# Editing a minibinder against an IS4 family transposase

The target is an IS4 family transposase from Halobacteria, possibly a single domain of it.

Target sequence: MAEVDLLDFIRNCKRLAKQALGTDAGKPIFGGLARGKHLVIHGYRLEDDHSYRETENRLRCFSELREILELDLSDVPDFSTIYKSFDRFNMTIWRALLRV

Starting minibinder: MDLIALFARLARRARRRGNPRAYEAASYTLFLLVAARNALRRGSGLDPDFIEDLLDRARRAFRRIRRELDREDRDDD

Predicted starting complex, target first:
């Protein structure tokens, strides 16, 4: 019940992130395109107060979460990648916010 | 009170306090609020139910993070 409500919120965050960060994932004009999926991963982590390790575990175990992220199991980042991406995402976010 | 301004101050407070979890939560919420505002300004039709959900979650997050930082300040006294 609560997990389903969280996944619905995360689906909408994905849409919002796509609109806010522009086009194609993987292009680093705003690291957000390459990190659009990381933005959504961090949203999931923070809304449900998971550790980085627990977030990795949930990404591997819950196919519904991967489906929302359009993420193959083989592409699931390990916890250290998730941790490092927040710092890069945070810098990119602030630069993007200041332009508007 | 403007939630964006409140979360900006909350994030700076969390950073000065040295609470990385609070800083991450406040910074992330701030990003969502600004992204939603910018999308609305551009006329990018956001789902009103999502906007309300975001605002509800943001209000709850603000109270939770502020209470945590308030407790940490009292514990250091």
């Amino acid at each position: 019940m609560a997990e389903v409500d969280l996944l619905d919120f995360i689906r909408n965050c994905k849409r919002l992130a796509k609109q806010a960060l522009g086009t194609d994932a993987g292009k680093p004009i705003f690291g957000g395109l390459a990190r659009g999926k990381h933005l959504v991963i961090h949203g999931y982590r923070l809304e449900d107060d998971h550790s980085y390790r627990e977030t990795e575990n949930r990404l591997r175990c819950f196919s519904e979460l991967r489906e929302i992220l359009e993420l193959d199991l083989s592409d699931v980042p390990d916890f250290s990648t998730i941790y490092k991406s927040f710092d890069r995402f945070n810098m990119t976010i602030w630069r993007a916010l200041l332009r508007v | 009170m403007d939630l964006i301004a409140l979360f900006a101050r909350l994030a700076r407070r969390a950073r000065r306090r040295g609470n990385p979890r609070a800083y991450e939560a406040a910074s992330y919420t701030l990003f969502l609020l600004v992204a939603a505002r910018n999308a609305l300004r551009r006329g990018s039709g956001l789902d009103p139910d999502f906007i309300e959900d975001l605002l509800d979650r943001a209000r709850r997050a603000f109270r939770r993070i502020r209470r945590e930082l308030d407790r940490e300040d009292r514990d250091d006294d």

All structures and binding effects here are model predictions, and experiments might show something different.

## A39→E and A61→K

What happens when two binder alanines gain charges?

Predicted binding is improved. E39 packs against the target's L16 and Q19, which alanine only grazed, and K61 forms a new salt bridge with target E47. Either longer side chain could be responsible, and both enter the parent sequence.

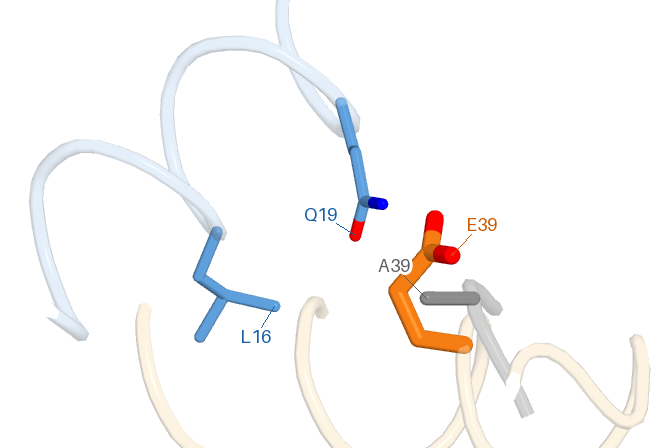
A39→E beside target L16 and Q19, with the old side chain gray, the new one orange and target residues blue. The close-ups each come from a single predicted structure, whose polar contacts are dashed; the discussion ignores those that don't recur across predictions.

## P20→R, A25→E and Y28→V

How do these edits in the binder's second helix fare?

Computed binding goes up, and all three are kept. R20 gains a salt bridge to target D87, while E25, like alanine, just brushes target L46. V28 gives up tyrosine's contacts with target L39, H42 and G43, but keeps L46 and adds F86. Their separate contributions are unresolved here.

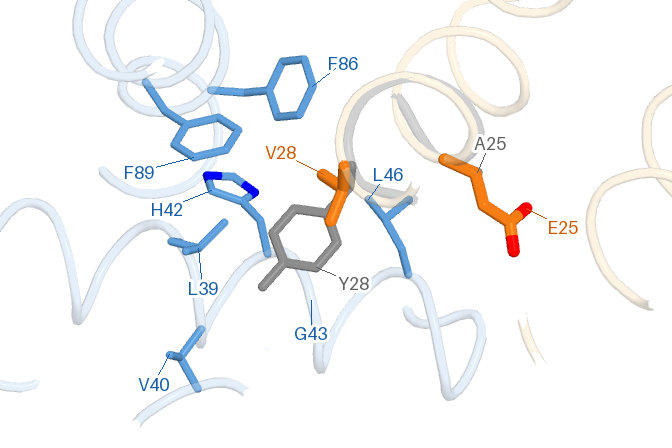
Y28→V and A25→E with target L39, H42, G43, L46 and F86.

## R21→Q and E39→G

What comes of shortening these two side chains?

Predicted affinity falls, so the parent sequence stands. Q21 loses arginine's salt bridge to target D49 and its hydrogen bond to the backbone of target L46. G39 sheds the packing on target L16, Q19 and A20, and glycine also tends to destabilize helices. Either edit could explain the drop.

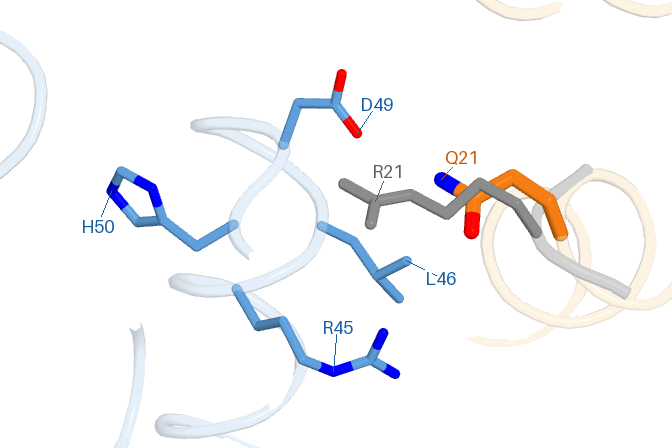
R21→Q near target R45, L46, D49 and H50.

## S44→R

Does an arginine in the binder's loop make a difference?

It is predicted to be beneficial and is carried forward. Both serine and arginine make only glancing contact with target Q19. Binder V28 picks up packing on target L39, but the contacts offer no clear explanation.

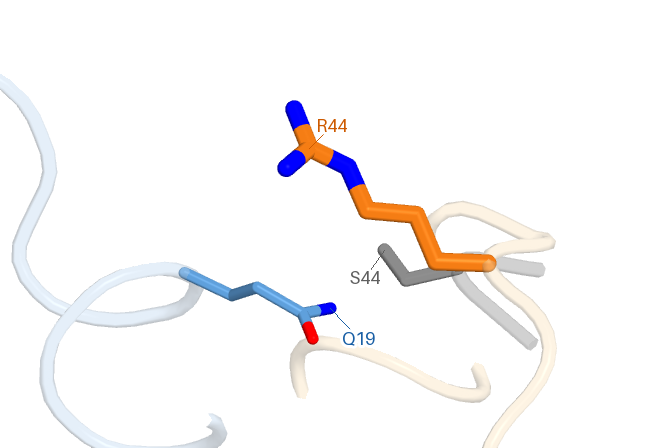
S44→R beside target Q19.

## A36→L and R57→N

What if one binder side chain grows while another shrinks?

Predicted binding is sharply reduced, and the model cannot place this variant reliably, so it is dropped. In the parent sequence, A36 lies at the edge of target L16, while R57 packs on target F9 and pairs with E47. Leucine may crowd its site, or asparagine may lack the reach and charge to replace arginine.

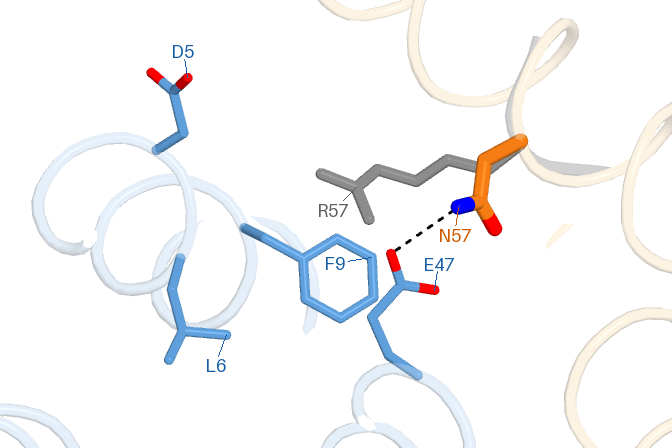
R57→N with target D5, L6, F9 and E47.

## V28→Y

What does restoring the starting tyrosine do?

The edit is expected to reduce affinity, and valine stays. Y28 regains its hydrogen bond to the backbone of target L39 and its packing on H42 and G43, but loses F86. Binder E39 also leaves target A20. A compact side chain may let the helix settle better, even though tyrosine touches more residues.

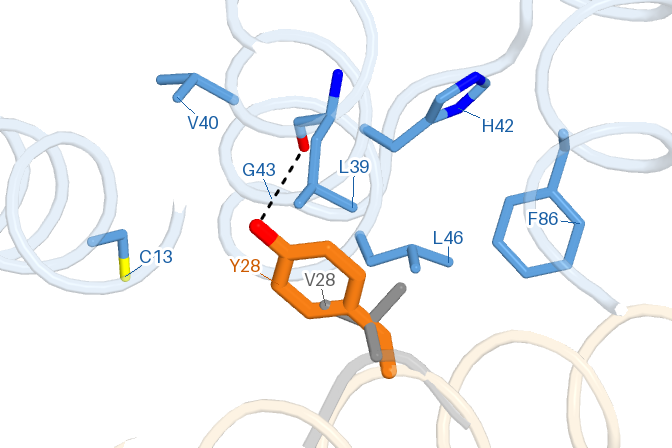
V28→Y among target L39, H42, G43, L46 and F86.

## L54→A

How does the binder's third helix respond to alanine here?

Computed binding goes down steeply, with no dependable bound structure, and the edit is discarded. L54 packs on target F9. Alanine probably leaves a gap beside that ring, and may loosen the binder's own fold.

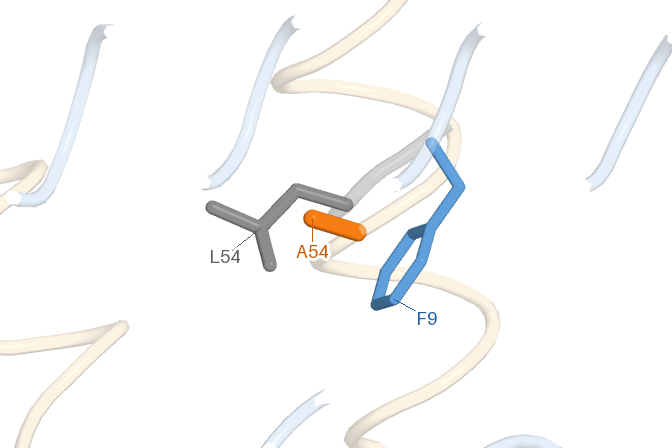
L54→A next to target F9.

## L54→F

What about an aromatic ring at the same position?

This is predicted to be strongly deleterious too, and the binder's placement is again uncertain. Phenylalanine is hydrophobic, but bulkier and flatter than leucine. Both results suggest that the space beside target F9 is selective for size and shape, and L54 remains.

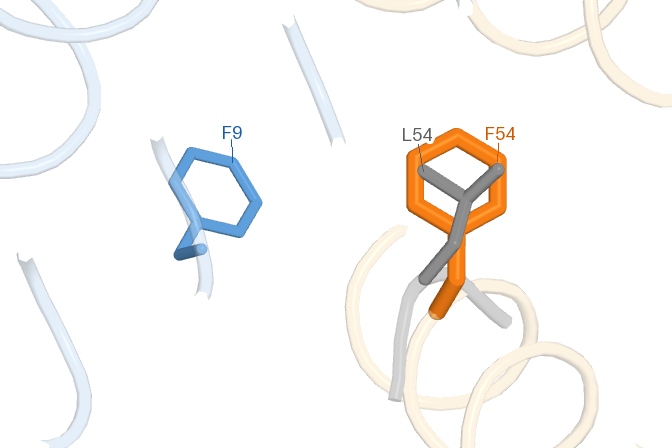
L54→F next to target F9.

## E24→A

What follows when this glutamate is trimmed to alanine?

Predicted affinity falls a long way, and no reliable complex emerges. Binder E24 forms a salt bridge with target R45, hydrogen-bonds to Y52, and packs on L46 and F86. Alanine can make neither polar bond, which likely explains the loss. Glutamate is retained.

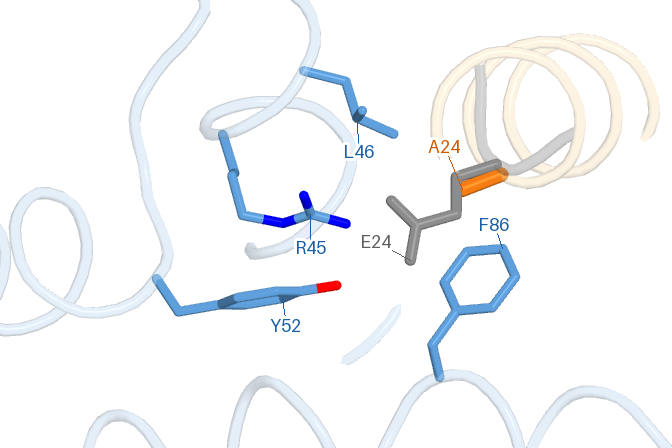
E24→A laid onto the parent sequence's pose, with target R45, L46, Y52 and F86.

## E25→T, A35→M and D75→E

What is the net effect of these three edits?

Predicted binding is essentially unchanged, and none is adopted. M35 extends alanine's contact with target L16 to A17, A20, L21 and L39. Position 25 still only skims target L46, and position 75 stays off the interface. Binder R21 loses contacts with target L46 and D49, which might offset methionine's packing.

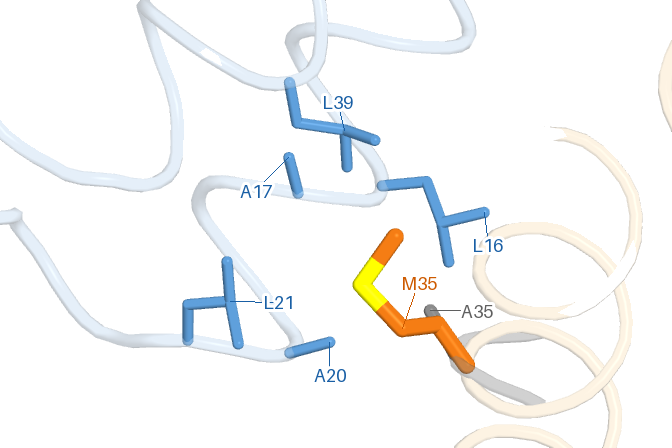
A35→M among target L16, A17, A20, L21 and L39.

## S27→N, F31→I and A35→M

How does the same methionine fare with different partners?

This combination is expected to enhance affinity and becomes the parent sequence. N27 hydrogen-bonds to target N90 and W94, whereas serine made little contact. I31 keeps phenylalanine's packing on target L39, I93 and W94 but releases L97, which M35 now reaches along with the patch around L16. The smaller isoleucine may make room for methionine, though no edit is tested alone.

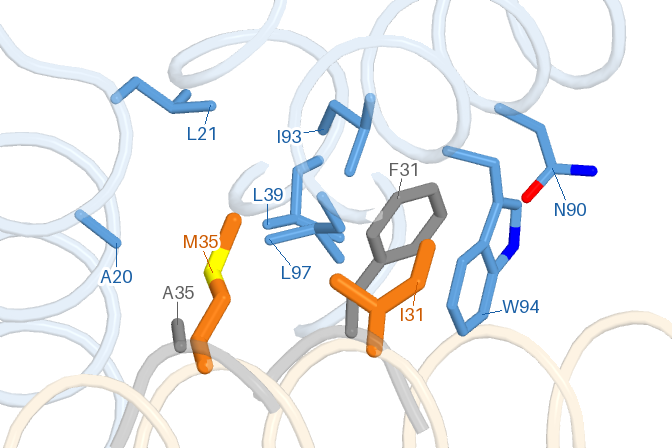
F31→I and A35→M with target A20, L21, L39, I93, W94 and L97.

## R20→Q, L30→V and E39→Y

What happens when two charges are removed and a leucine is shortened?

Predicted binding is greatly reduced, and the variant is set aside. Q20 loses the salt bridge to target D87. Y39 still packs on target Q19 but lacks glutamate's hydrogen bond to it and its contact with A20. V30, like leucine, rests on target W94. The lost polar bonds are plausible causes.

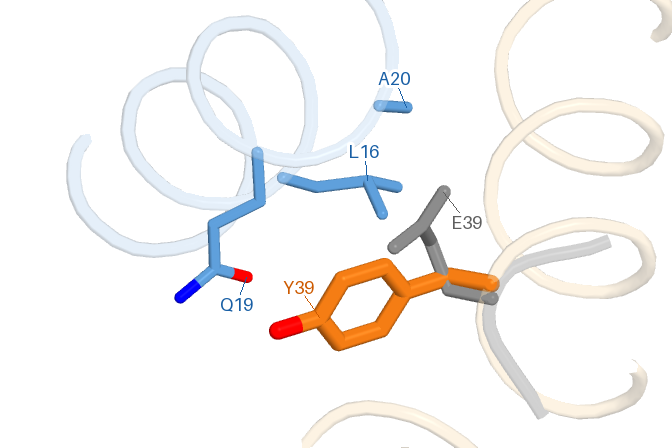
E39→Y beside target L16, Q19 and A20.

## R20→F, E24→M and R57→W

What results from placing hydrophobic residues at three charged positions?

Computed binding goes down drastically, and the bound arrangement is unclear. The original side chains form salt bridges with target D87, R45 and E47, respectively, which these uncharged replacements cannot do. That probably matters, although the costs cannot be separated. All three charges stay.

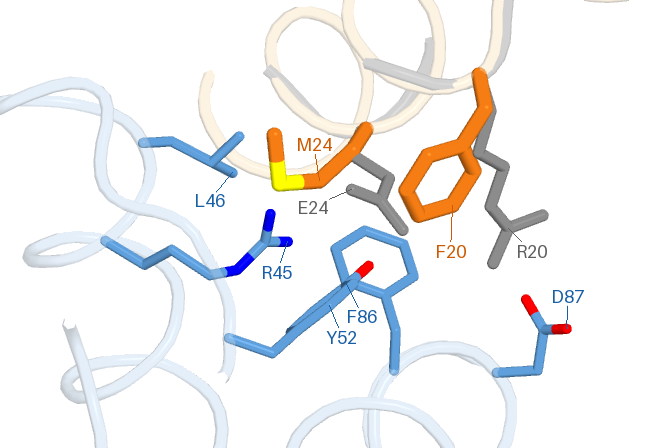
E24→M and R20→F laid onto the parent sequence's pose, with target R45, Y52, F86 and D87.

## E24→Y and N27→S

How do a tyrosine and the original serine perform together?

The pair is predicted to be highly deleterious, yields no trustworthy complex, and is not kept. Tyrosine lacks the charge to pair with target R45, and serine may be too short to bond with target N90 and W94. Since earlier designs dock with S27, position 24 is the likelier cause.

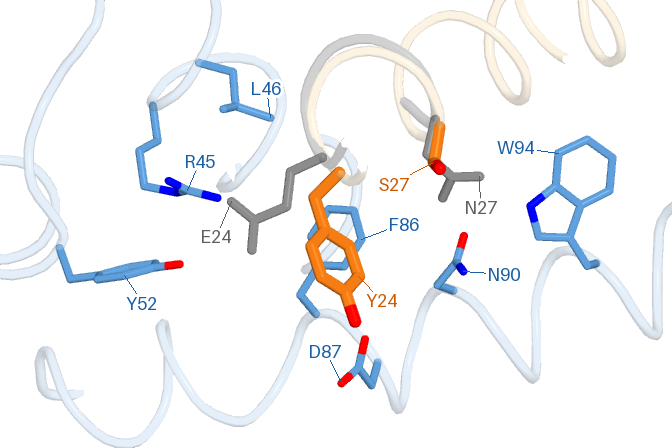
E24→Y and N27→S laid onto the parent sequence's pose, with target R45, Y52, F86, N90 and W94.

## L46→D

What does aspartate do in the binder's loop?

Predicted affinity falls, so leucine stays. Binder L46 packs on target L16, whereas D46 makes no lasting contact. Hydrogen bonds from binder N27 to target W94 and from binder E39 to target Q19 also disappear. A short, charged group seems poorly suited to covering a leucine.

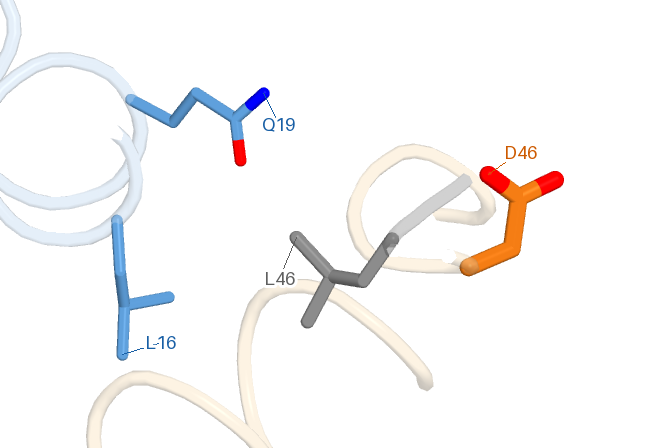
L46→D near target L16 and Q19.

## R20→L and N27→A

What if these two polar positions become nonpolar?

Predicted binding is reduced, leaving the parent sequence in place. L20 has no steady partner in place of target D87. A27 trades the hydrogen bonds to target N90 and W94 for packing on F86, which apparently does not make up for the combined losses.

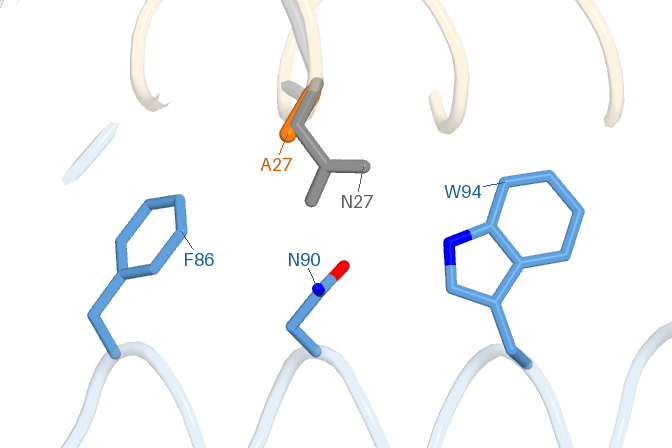
N27→A with target F86, N90 and W94.

## R42→W, L46→E and R57→W

How does the binder respond to two tryptophans and a loop glutamate?

The edits are expected to reduce affinity severely and are dropped, with the docking left uncertain. R42 scarcely meets target A20, but binder L46 covers target L16 and R57 pairs with target E47. Disrupting either interaction, or adding tryptophan's bulk, could be responsible.

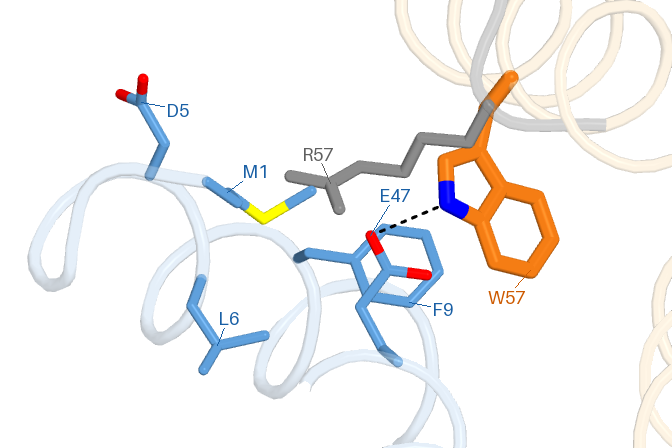
R57→W with target D5, L6, F9 and E47.

## M35→W

What does a larger hydrophobic residue do at position 35?

Computed binding goes down substantially, and methionine is kept. W35 still touches target L16, A17, A20, L21 and L39, but misses L97. Binder I31 and V34 lose target W94, and binder E39 loses target A20. The rigid ring may wedge the helix away where flexible methionine fits.

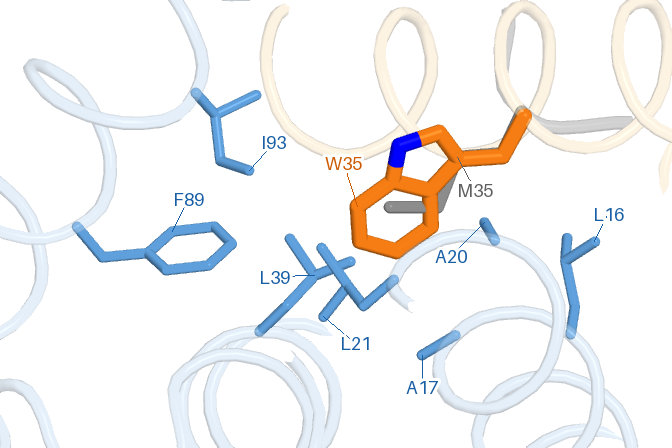
M35→W among target L16, A17, A20, L21 and L39.

## The final design and what the target favors

The best design carries P20→R, A25→E, S27→N, Y28→V, F31→I, A35→M, A39→E, S44→R and A61→K. Its predicted binding is much improved over the start, and its interface is modelled with confidence.

Final sequence: MDLIALFARLARRARRRGNRRAYEEANVTLILLVMARNELRRGRGLDPDFIEDLLDRARRKFRRIRRELDREDRDDD

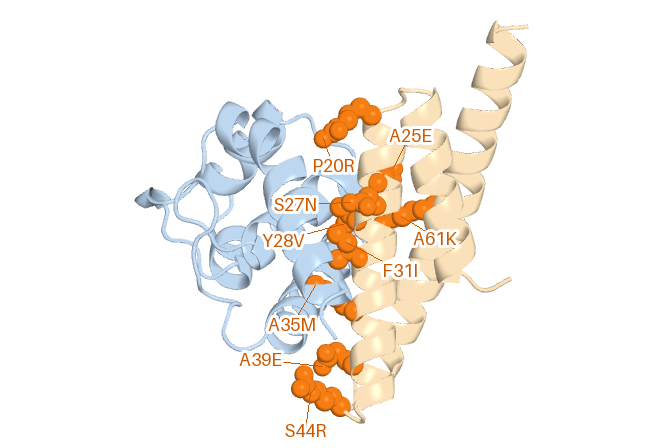
The whole final complex, with the target pale blue, the binder pale orange and side chains that differ from the start as orange spheres.

The predictions favor hydrophobic side chains of moderate size: binder V28 against target L39, L46 and F86, binder L46 against target L16, and binder L54 against target F9. Binder I31 and M35 line the surface spanning target L16, L39, I93, W94 and L97, although they arrived together with N27.

Among polar contacts, the clearest preference is for binder E24, facing target R45 and Y52. Combined edits also support binder R20 at target D87, N27 at N90 and W94, E39 at Q19, and R57 and K61 at E47. Arginine is favored at binder position 44, where it ends up hydrogen-bonding to the backbone of target Q19.

The predictions argue against aromatic rings at binder positions 28, 35 and 54, alanine at 24 or 54, an acidic residue at 46, and removing salt bridges in exchange for hydrophobic bulk.